User: What surface does this minibinder cover on its target, a VapC family toxin from a Cyanophyceae type II toxin-antitoxin system?

Target: MRGLDTNVLARYLVQDDPVQGERASQLIEEMAASGTACFINNIVLCELVWVLKSAYAYKKEDIISILDRLLNSSQFEFESKEAAKWALEEYQKSKADFSDCLLAKHNQNQGCSETISFDKGVRRVEGFRVL

Starting binder: DDEELRERLRGRSQRRLARVARRLMREAGIDSVALNVLVDELEAGRKRTDQQILFLFRRIERYYPSSDEFLARLDEVLAE

A model of the two together, with the target as the first chain:
Amino acid sequence: MRGLDTNVLARYLVQDDPVQGERASQLIEEMAASGTACFINNIVLCELVWVLKSAYAYKKEDIISILDRLLNSSQFEFESKEAAKWALEEYQKSKADFSDCLLAKHNQNQGCSETISFDKGVRRVEGFRVL
Amino acid sequence: DDEELRERLRGRSQRRLARVARRLMREAGIDSVALNVLVDELEAGRKRTDQQILFLFRRIERYYPSSDEFLARLDEVLAE
Repeated sequence: MRGLDTNVLARYLVQDDPVQGERASQLIEEMAASGTACFINNIVLCELVWVLKSAYAYKKEDIISILDRLLNSSQFEFESKEAAKWALEEYQKSKADFSDCLLAKHNQNQGCSETISFDKGVRRVEGFRVL
Repeated sequence: DDEELRERLRGRSQRRLARVARRLMREAGIDSVALNVLVDELEAGRKRTDQQILFLFRRIERYYPSSDEFLARLDEVLAE
């Protein structure tokens, strides 16, 4: 099993660089063919969302669709797959960023009764308390 | 080498090409996140470059026994 950096995953998904996009696709497809998944940790997953939004101007609906396909593919393993799926659902339902939704769920899984924030944008996300 | 493919794709709408690509992927048993994402974007109306669309079809082609078989099947699907 091999971990992916955000730039490899972004090239694979966006295919805006023919050389790097081809190399990323070849690696991921070869690993899947041998029954080996590519590993995506929580840092990379959150950074990917930021890159798609900020660098590539993807709309929220497009980012949700991409994350859904990633999380349901046998090509990839995730640090916290169930927490990421929960965070995706909260991301769809709220104005909070994906990373905030994942933060709340990750903290809950670590035994936190709530996550404290100054950001009013997370007040409707389960598990947050806004000061 | 890509000119035969480019000519077949030329002048067709991205939505039409998305439907064609999805059909060919299904027939070949392709389950690739990147290819599905690209097709989803084309169906949703997100504009993509000719290079990205060419990449999509070249990648699908690799799942066929030969380029000739792929192009023949592509011609059939385009004619529907």

Reply: It covers a largely helical surface, where the target's Tyr12, Ile66, Leu70 and Phe76 offer nonpolar contact, flanked by charged Glu22, Glu29, Asp62 and Arg69. All structures and outcomes here are computed, not measured. Each variant is compared with the incumbent, the best design so far.

User: What does p.Gln52Tyr do in the binder's helix 4?

Reply: It is predicted to destabilize the complex. Gln52 hydrogen-bonds to the backbone of target Val14. Tyrosine may be too bulky there, but its placement is uncertain.

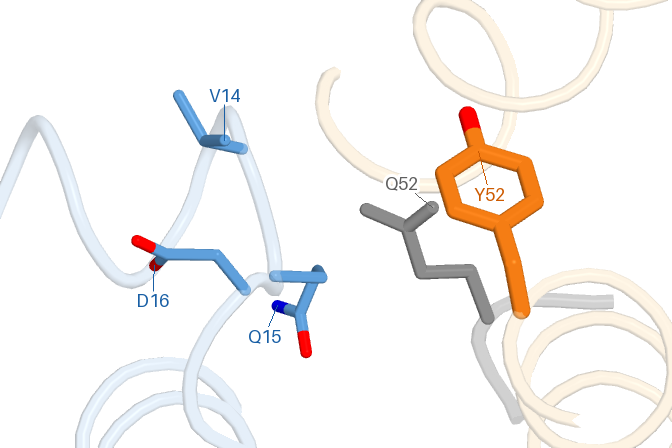
p.Gln52Tyr near target Val14, Gln15 and Asp16, with the old side chain gray, the new orange and target residues blue. Dashes in these pictures mark polar contacts in a single prediction; the text follows the consensus of the predictions, so the two can differ.

User: And p.Glu41Ala, in helix 3?

Reply: The modelled interaction gets stronger, making this the incumbent. Glu41 grazes target Tyr58 and Ile66, while alanine only brushes Asp62. Binder Asp40 gains a hydrogen bond to target Ser65, though binder Val33 loses backbone bonds. Removing a negative charge near Asp62 may help.

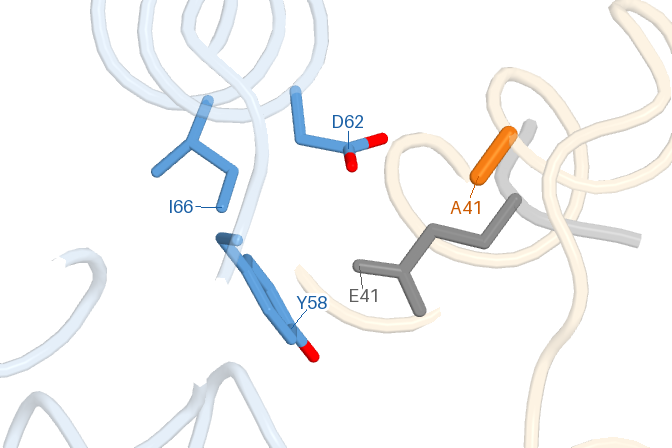
p.Glu41Ala beside target Tyr58, Asp62 and Ile66.

User: How does p.Phe55Tyr fare in helix 4?

Reply: Predicted binding is about the same, so the incumbent stays. Both rings rest against target Gln15. The hydroxyl adds hydrogen bonds to Gln15 and target Ser25, perhaps only repaying the cost of shedding water.

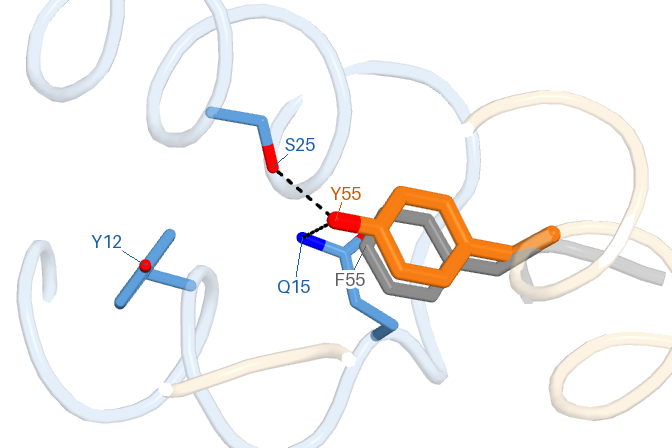
p.Phe55Tyr with target Tyr12, Gln15 and Ser25.

User: What about p.Arg58Lys, on the same helix?

Reply: It is computed to be neutral and is not kept. The positive charge remains, and neither side chain has a lasting target contact.

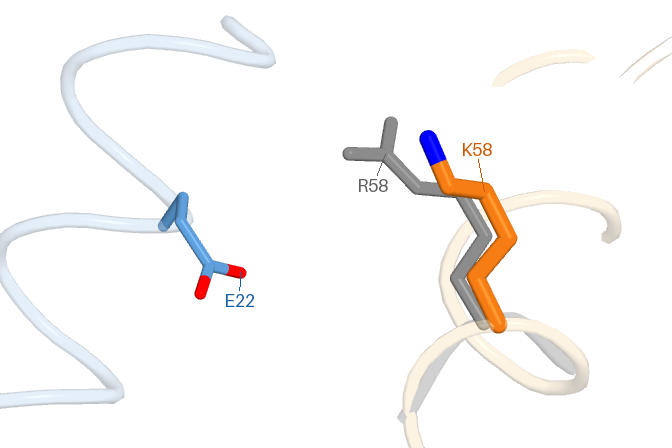
p.Arg58Lys near target Glu22.

User: Does reversing a loop charge with p.Lys47Glu matter?

Reply: The modelled interaction hardly changes, and the incumbent stands. Neither residue engages the target, although binder Phe55 shifts from target Gln15 to Pro18.

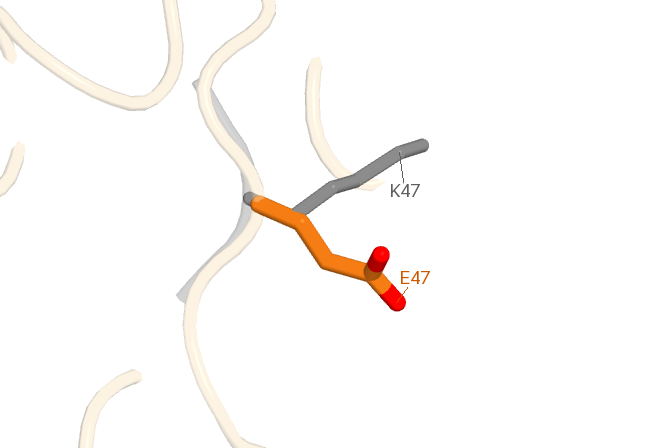
p.Lys47Glu, with no target residue close enough to draw.

User: What happens with p.Phe55His?

Reply: It is predicted to destabilize the complex greatly. Histidine only skims target Gln15, where phenylalanine packs, and binder Arg48 loses target Tyr58 and Asp62. The smaller, more polar ring probably covers this surface poorly.

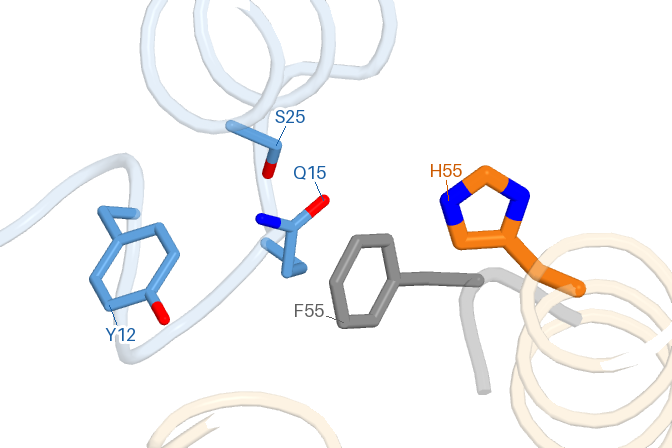
p.Phe55His with target Tyr12, Gln15 and Ser25.

User: And p.Val37Leu, in helix 3?

Reply: The modelled interaction gets much weaker. Both residues lie against target Ile66 and Arg69, but binder Asp40 loses target Ser65, and binder Arg46 loses its packing on target Glu61. The longer leucine may push the helix out of position.

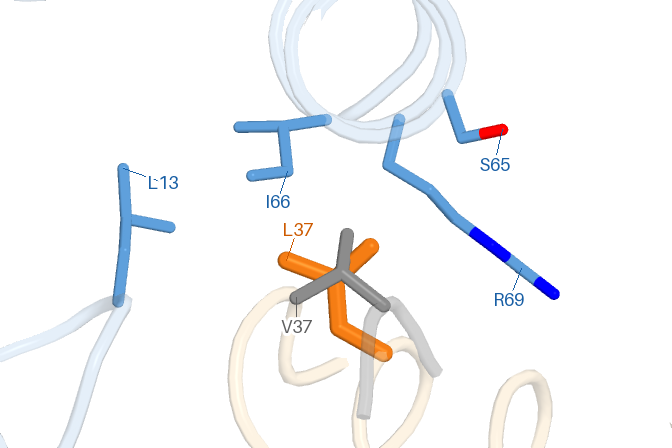
p.Val37Leu among target Leu13, Ser65, Ile66 and Arg69.

User: What comes of p.Arg48Trp/p.Arg62Gln, in the loop and helix 4?

Reply: The pair is computed to be highly unfavorable. Binder Arg48 lies against target Tyr58 and forms a salt bridge with Asp62, while binder Arg62 pairs with target Glu22. Neither replacement holds a contact. Losing charge pairing is a plausible cause, but the two effects cannot be separated.

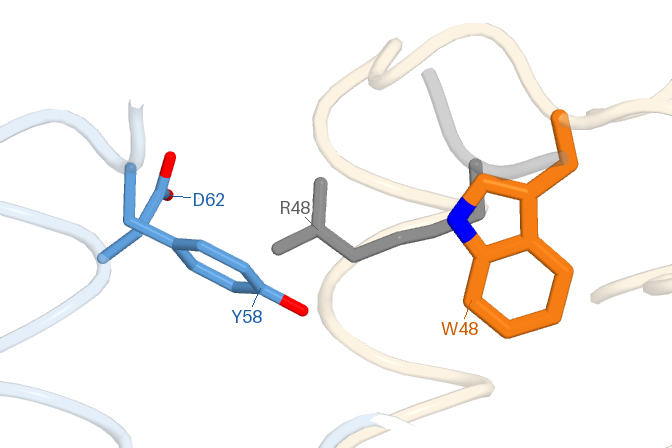
p.Arg48Trp near target Tyr58 and Asp62.

User: How about p.Arg22His/p.Val33Glu, in helices 2 and 3?

Reply: Together they are predicted to destabilize the complex severely. Binder Arg22 sits near the like-charged target Arg69, and binder Val33 nestles against Arg69, Leu70 and Phe76. Burying a carboxylate there could be costly, but neither new residue is reliably placed, and neither change is isolated.

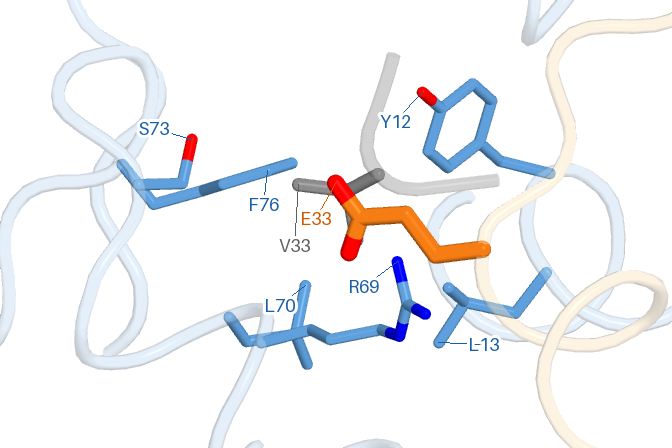
p.Val33Glu among target Tyr12, Leu13, Arg69, Leu70, Ser73 and Phe76.

User: What does p.Arg46Gly do in the loop?

Reply: It makes the modelled interaction far weaker. Arg46 contacts target Glu61 and forms a salt bridge with Asp62. Glycine offers no charge and may loosen the loop, though the resulting arrangement is uncertain.

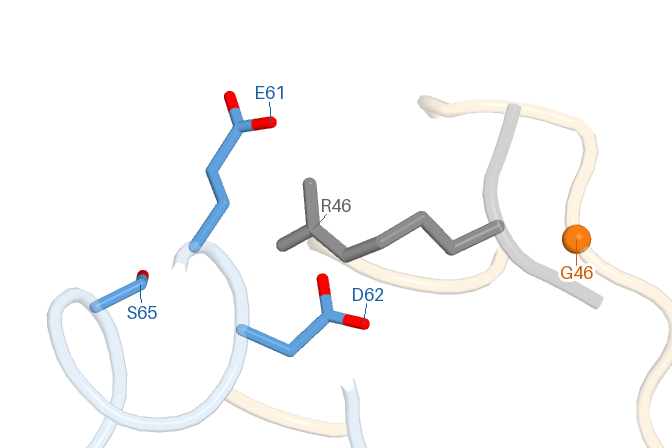
p.Arg46Gly near target Glu61, Asp62 and Ser65.

User: And p.Gln52Lys?

Reply: That is computed to be strongly unfavorable. Lysine keeps glutamine's hydrogen bond to the target's Val14 backbone but loses one to Tyr58, and binder Arg48 loses its contacts. With tyrosine also faring poorly, the site seems to suit a compact, neutral amide.

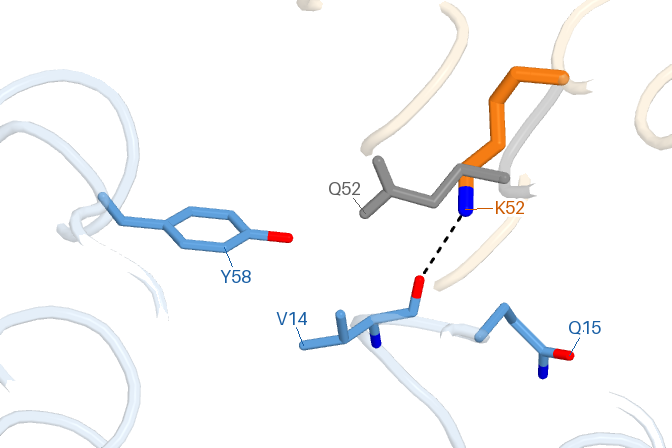
p.Gln52Lys with target Val14, Gln15 and Tyr58.

User: How does p.Leu35Val fare in helix 3?

Reply: It is predicted to stabilize the complex and joins p.Glu41Ala in the incumbent. Neither residue has a steady target contact. Binder Arg59 gains packing against target Glu29, but the contacts do not really explain the gain.

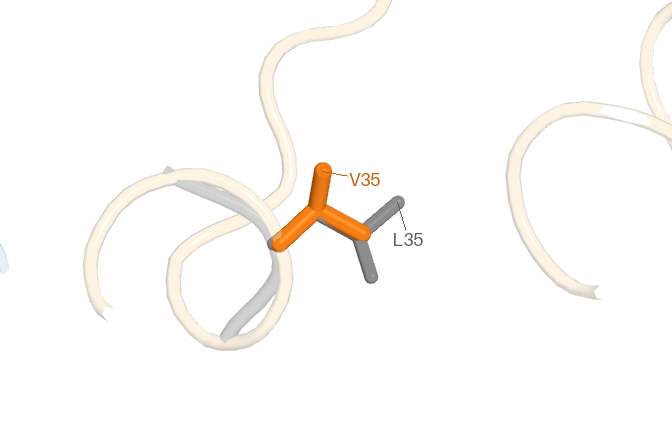
p.Leu35Val, with no target residue within drawing range.

User: What about p.Met25Gln/p.Leu74Ala, in helices 2 and 5?

Reply: The modelled interaction strengthens, and both changes are carried forward. Neither position engages the target, before or after. Binder Val33 regains a backbone bond to target Gln75 and binder Phe55 reaches target Ser25, while binder Arg48 and Gln52 lose target Tyr58 and Arg48 loses its salt bridge. The binder may settle differently, but neither change can be credited alone.

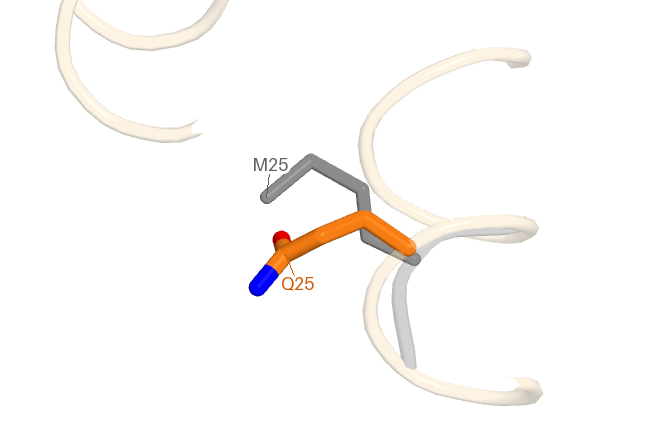
p.Met25Gln, with no target residue near enough to show.

User: What is the effect of p.Phe55Thr?

Reply: It is computed to be unfavorable. Threonine keeps the contact with target Gln15 but loses Ser25, probably because it is too short to span both.

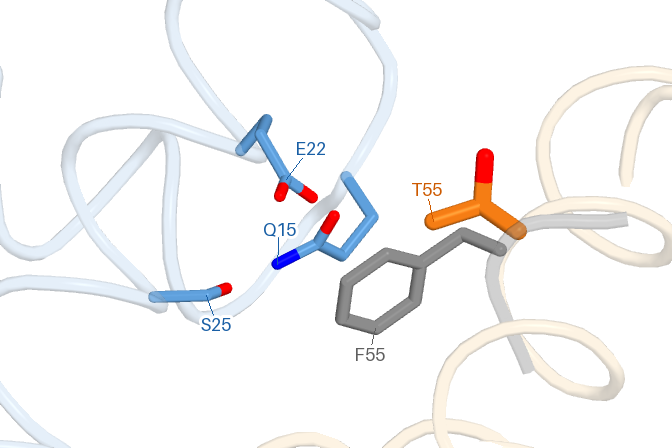
p.Phe55Thr with target Gln15, Glu22 and Ser25.

User: And p.Arg59Phe, in helix 4?

Reply: This change is predicted to stabilize the complex, giving a new incumbent. Arginine's salt bridges to target Glu22 and Glu29 disappear, while phenylalanine keeps the packing against Glu29. Exposed salt bridges often contribute little, so a ring covering glutamate's nonpolar stem may be worth more.

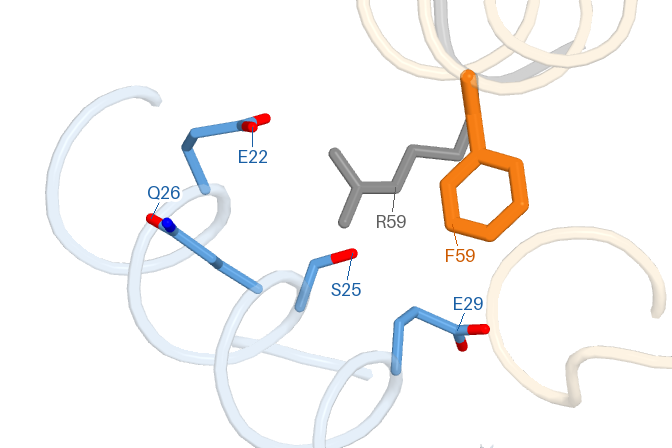
p.Arg59Phe near target Glu22, Ser25, Gln26 and Glu29.

User: What does p.Arg22Ala do?

Reply: It leaves the modelled interaction essentially unchanged and is not adopted. Alanine removes the like charge near target Arg69 and makes no contact, so that repulsion seems minor. This casts suspicion on p.Val33Glu in the earlier pair, although histidine alone remains untested.

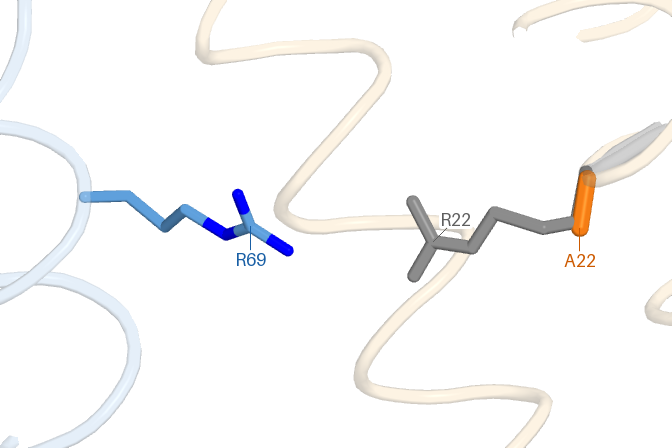
p.Arg22Ala near target Arg69.

User: How does p.Phe55Ile fare?

Reply: The modelled interaction weakens. Isoleucine touches target Gln15 and Pro18 instead of Gln15 and Ser25, and binder Val33 loses its backbone bond to target Tyr12. Hydrophobicity alone seems insufficient, since only tyrosine matches phenylalanine here.

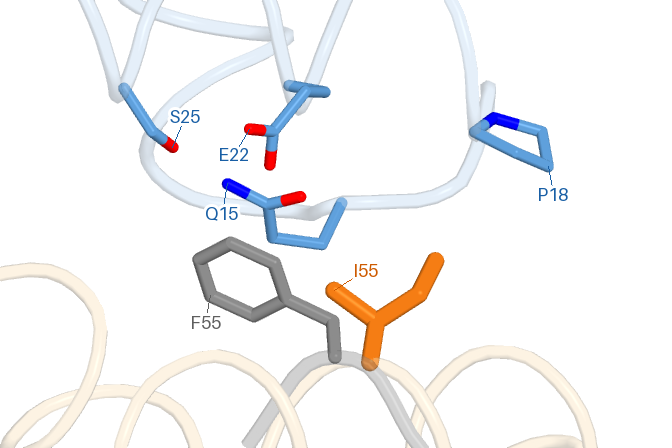
p.Phe55Ile among target Gln15, Pro18, Glu22 and Ser25.

User: Which design is best overall?

Reply: The one carrying p.Met25Gln/p.Leu35Val/p.Glu41Ala/p.Arg59Phe/p.Leu74Ala. Its modelled interaction is far stronger than the starting design's, and its interface is predicted with confidence.

Final binder: DDEELRERLRGRSQRRLARVARRLQREAGIDSVAVNVLVDALEAGRKRTDQQILFLFRFIERYYPSSDEFLARADEVLAE

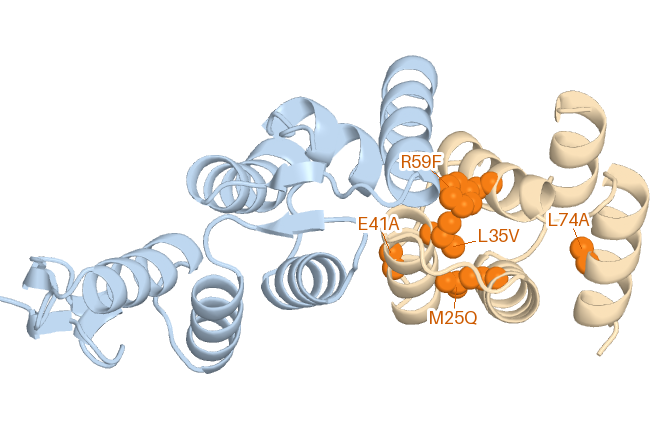
The final complex, with the target pale blue, the binder pale orange and side chains that differ from the start as orange spheres.

User: What does this target want from a binder?

Reply: The predictions favor small nonpolar side chains on binder helix 3: Val33 against target Leu70 and Phe76, Ala34 against Tyr12, and Val37 against Ile66 and Arg69. Around them, binder Asp40 pairs with target Arg69, binder Arg46 with target Glu61 and Asp62, and binder Arg62 with target Glu22. Of these charges, only Arg46 is tested alone.

On helix 4, they favor glutamine at 52 for the target's Val14 backbone, phenylalanine or tyrosine at 55 across target Gln15 and Ser25, and phenylalanine at 59 against target Glu29. Binder positions with little direct contact also matter, including Ala41 and Val35.

They argue against leucine at binder position 37, glycine at 46, tyrosine or lysine at 52, histidine, threonine or isoleucine at 55 and, less certainly, a negative charge at 33.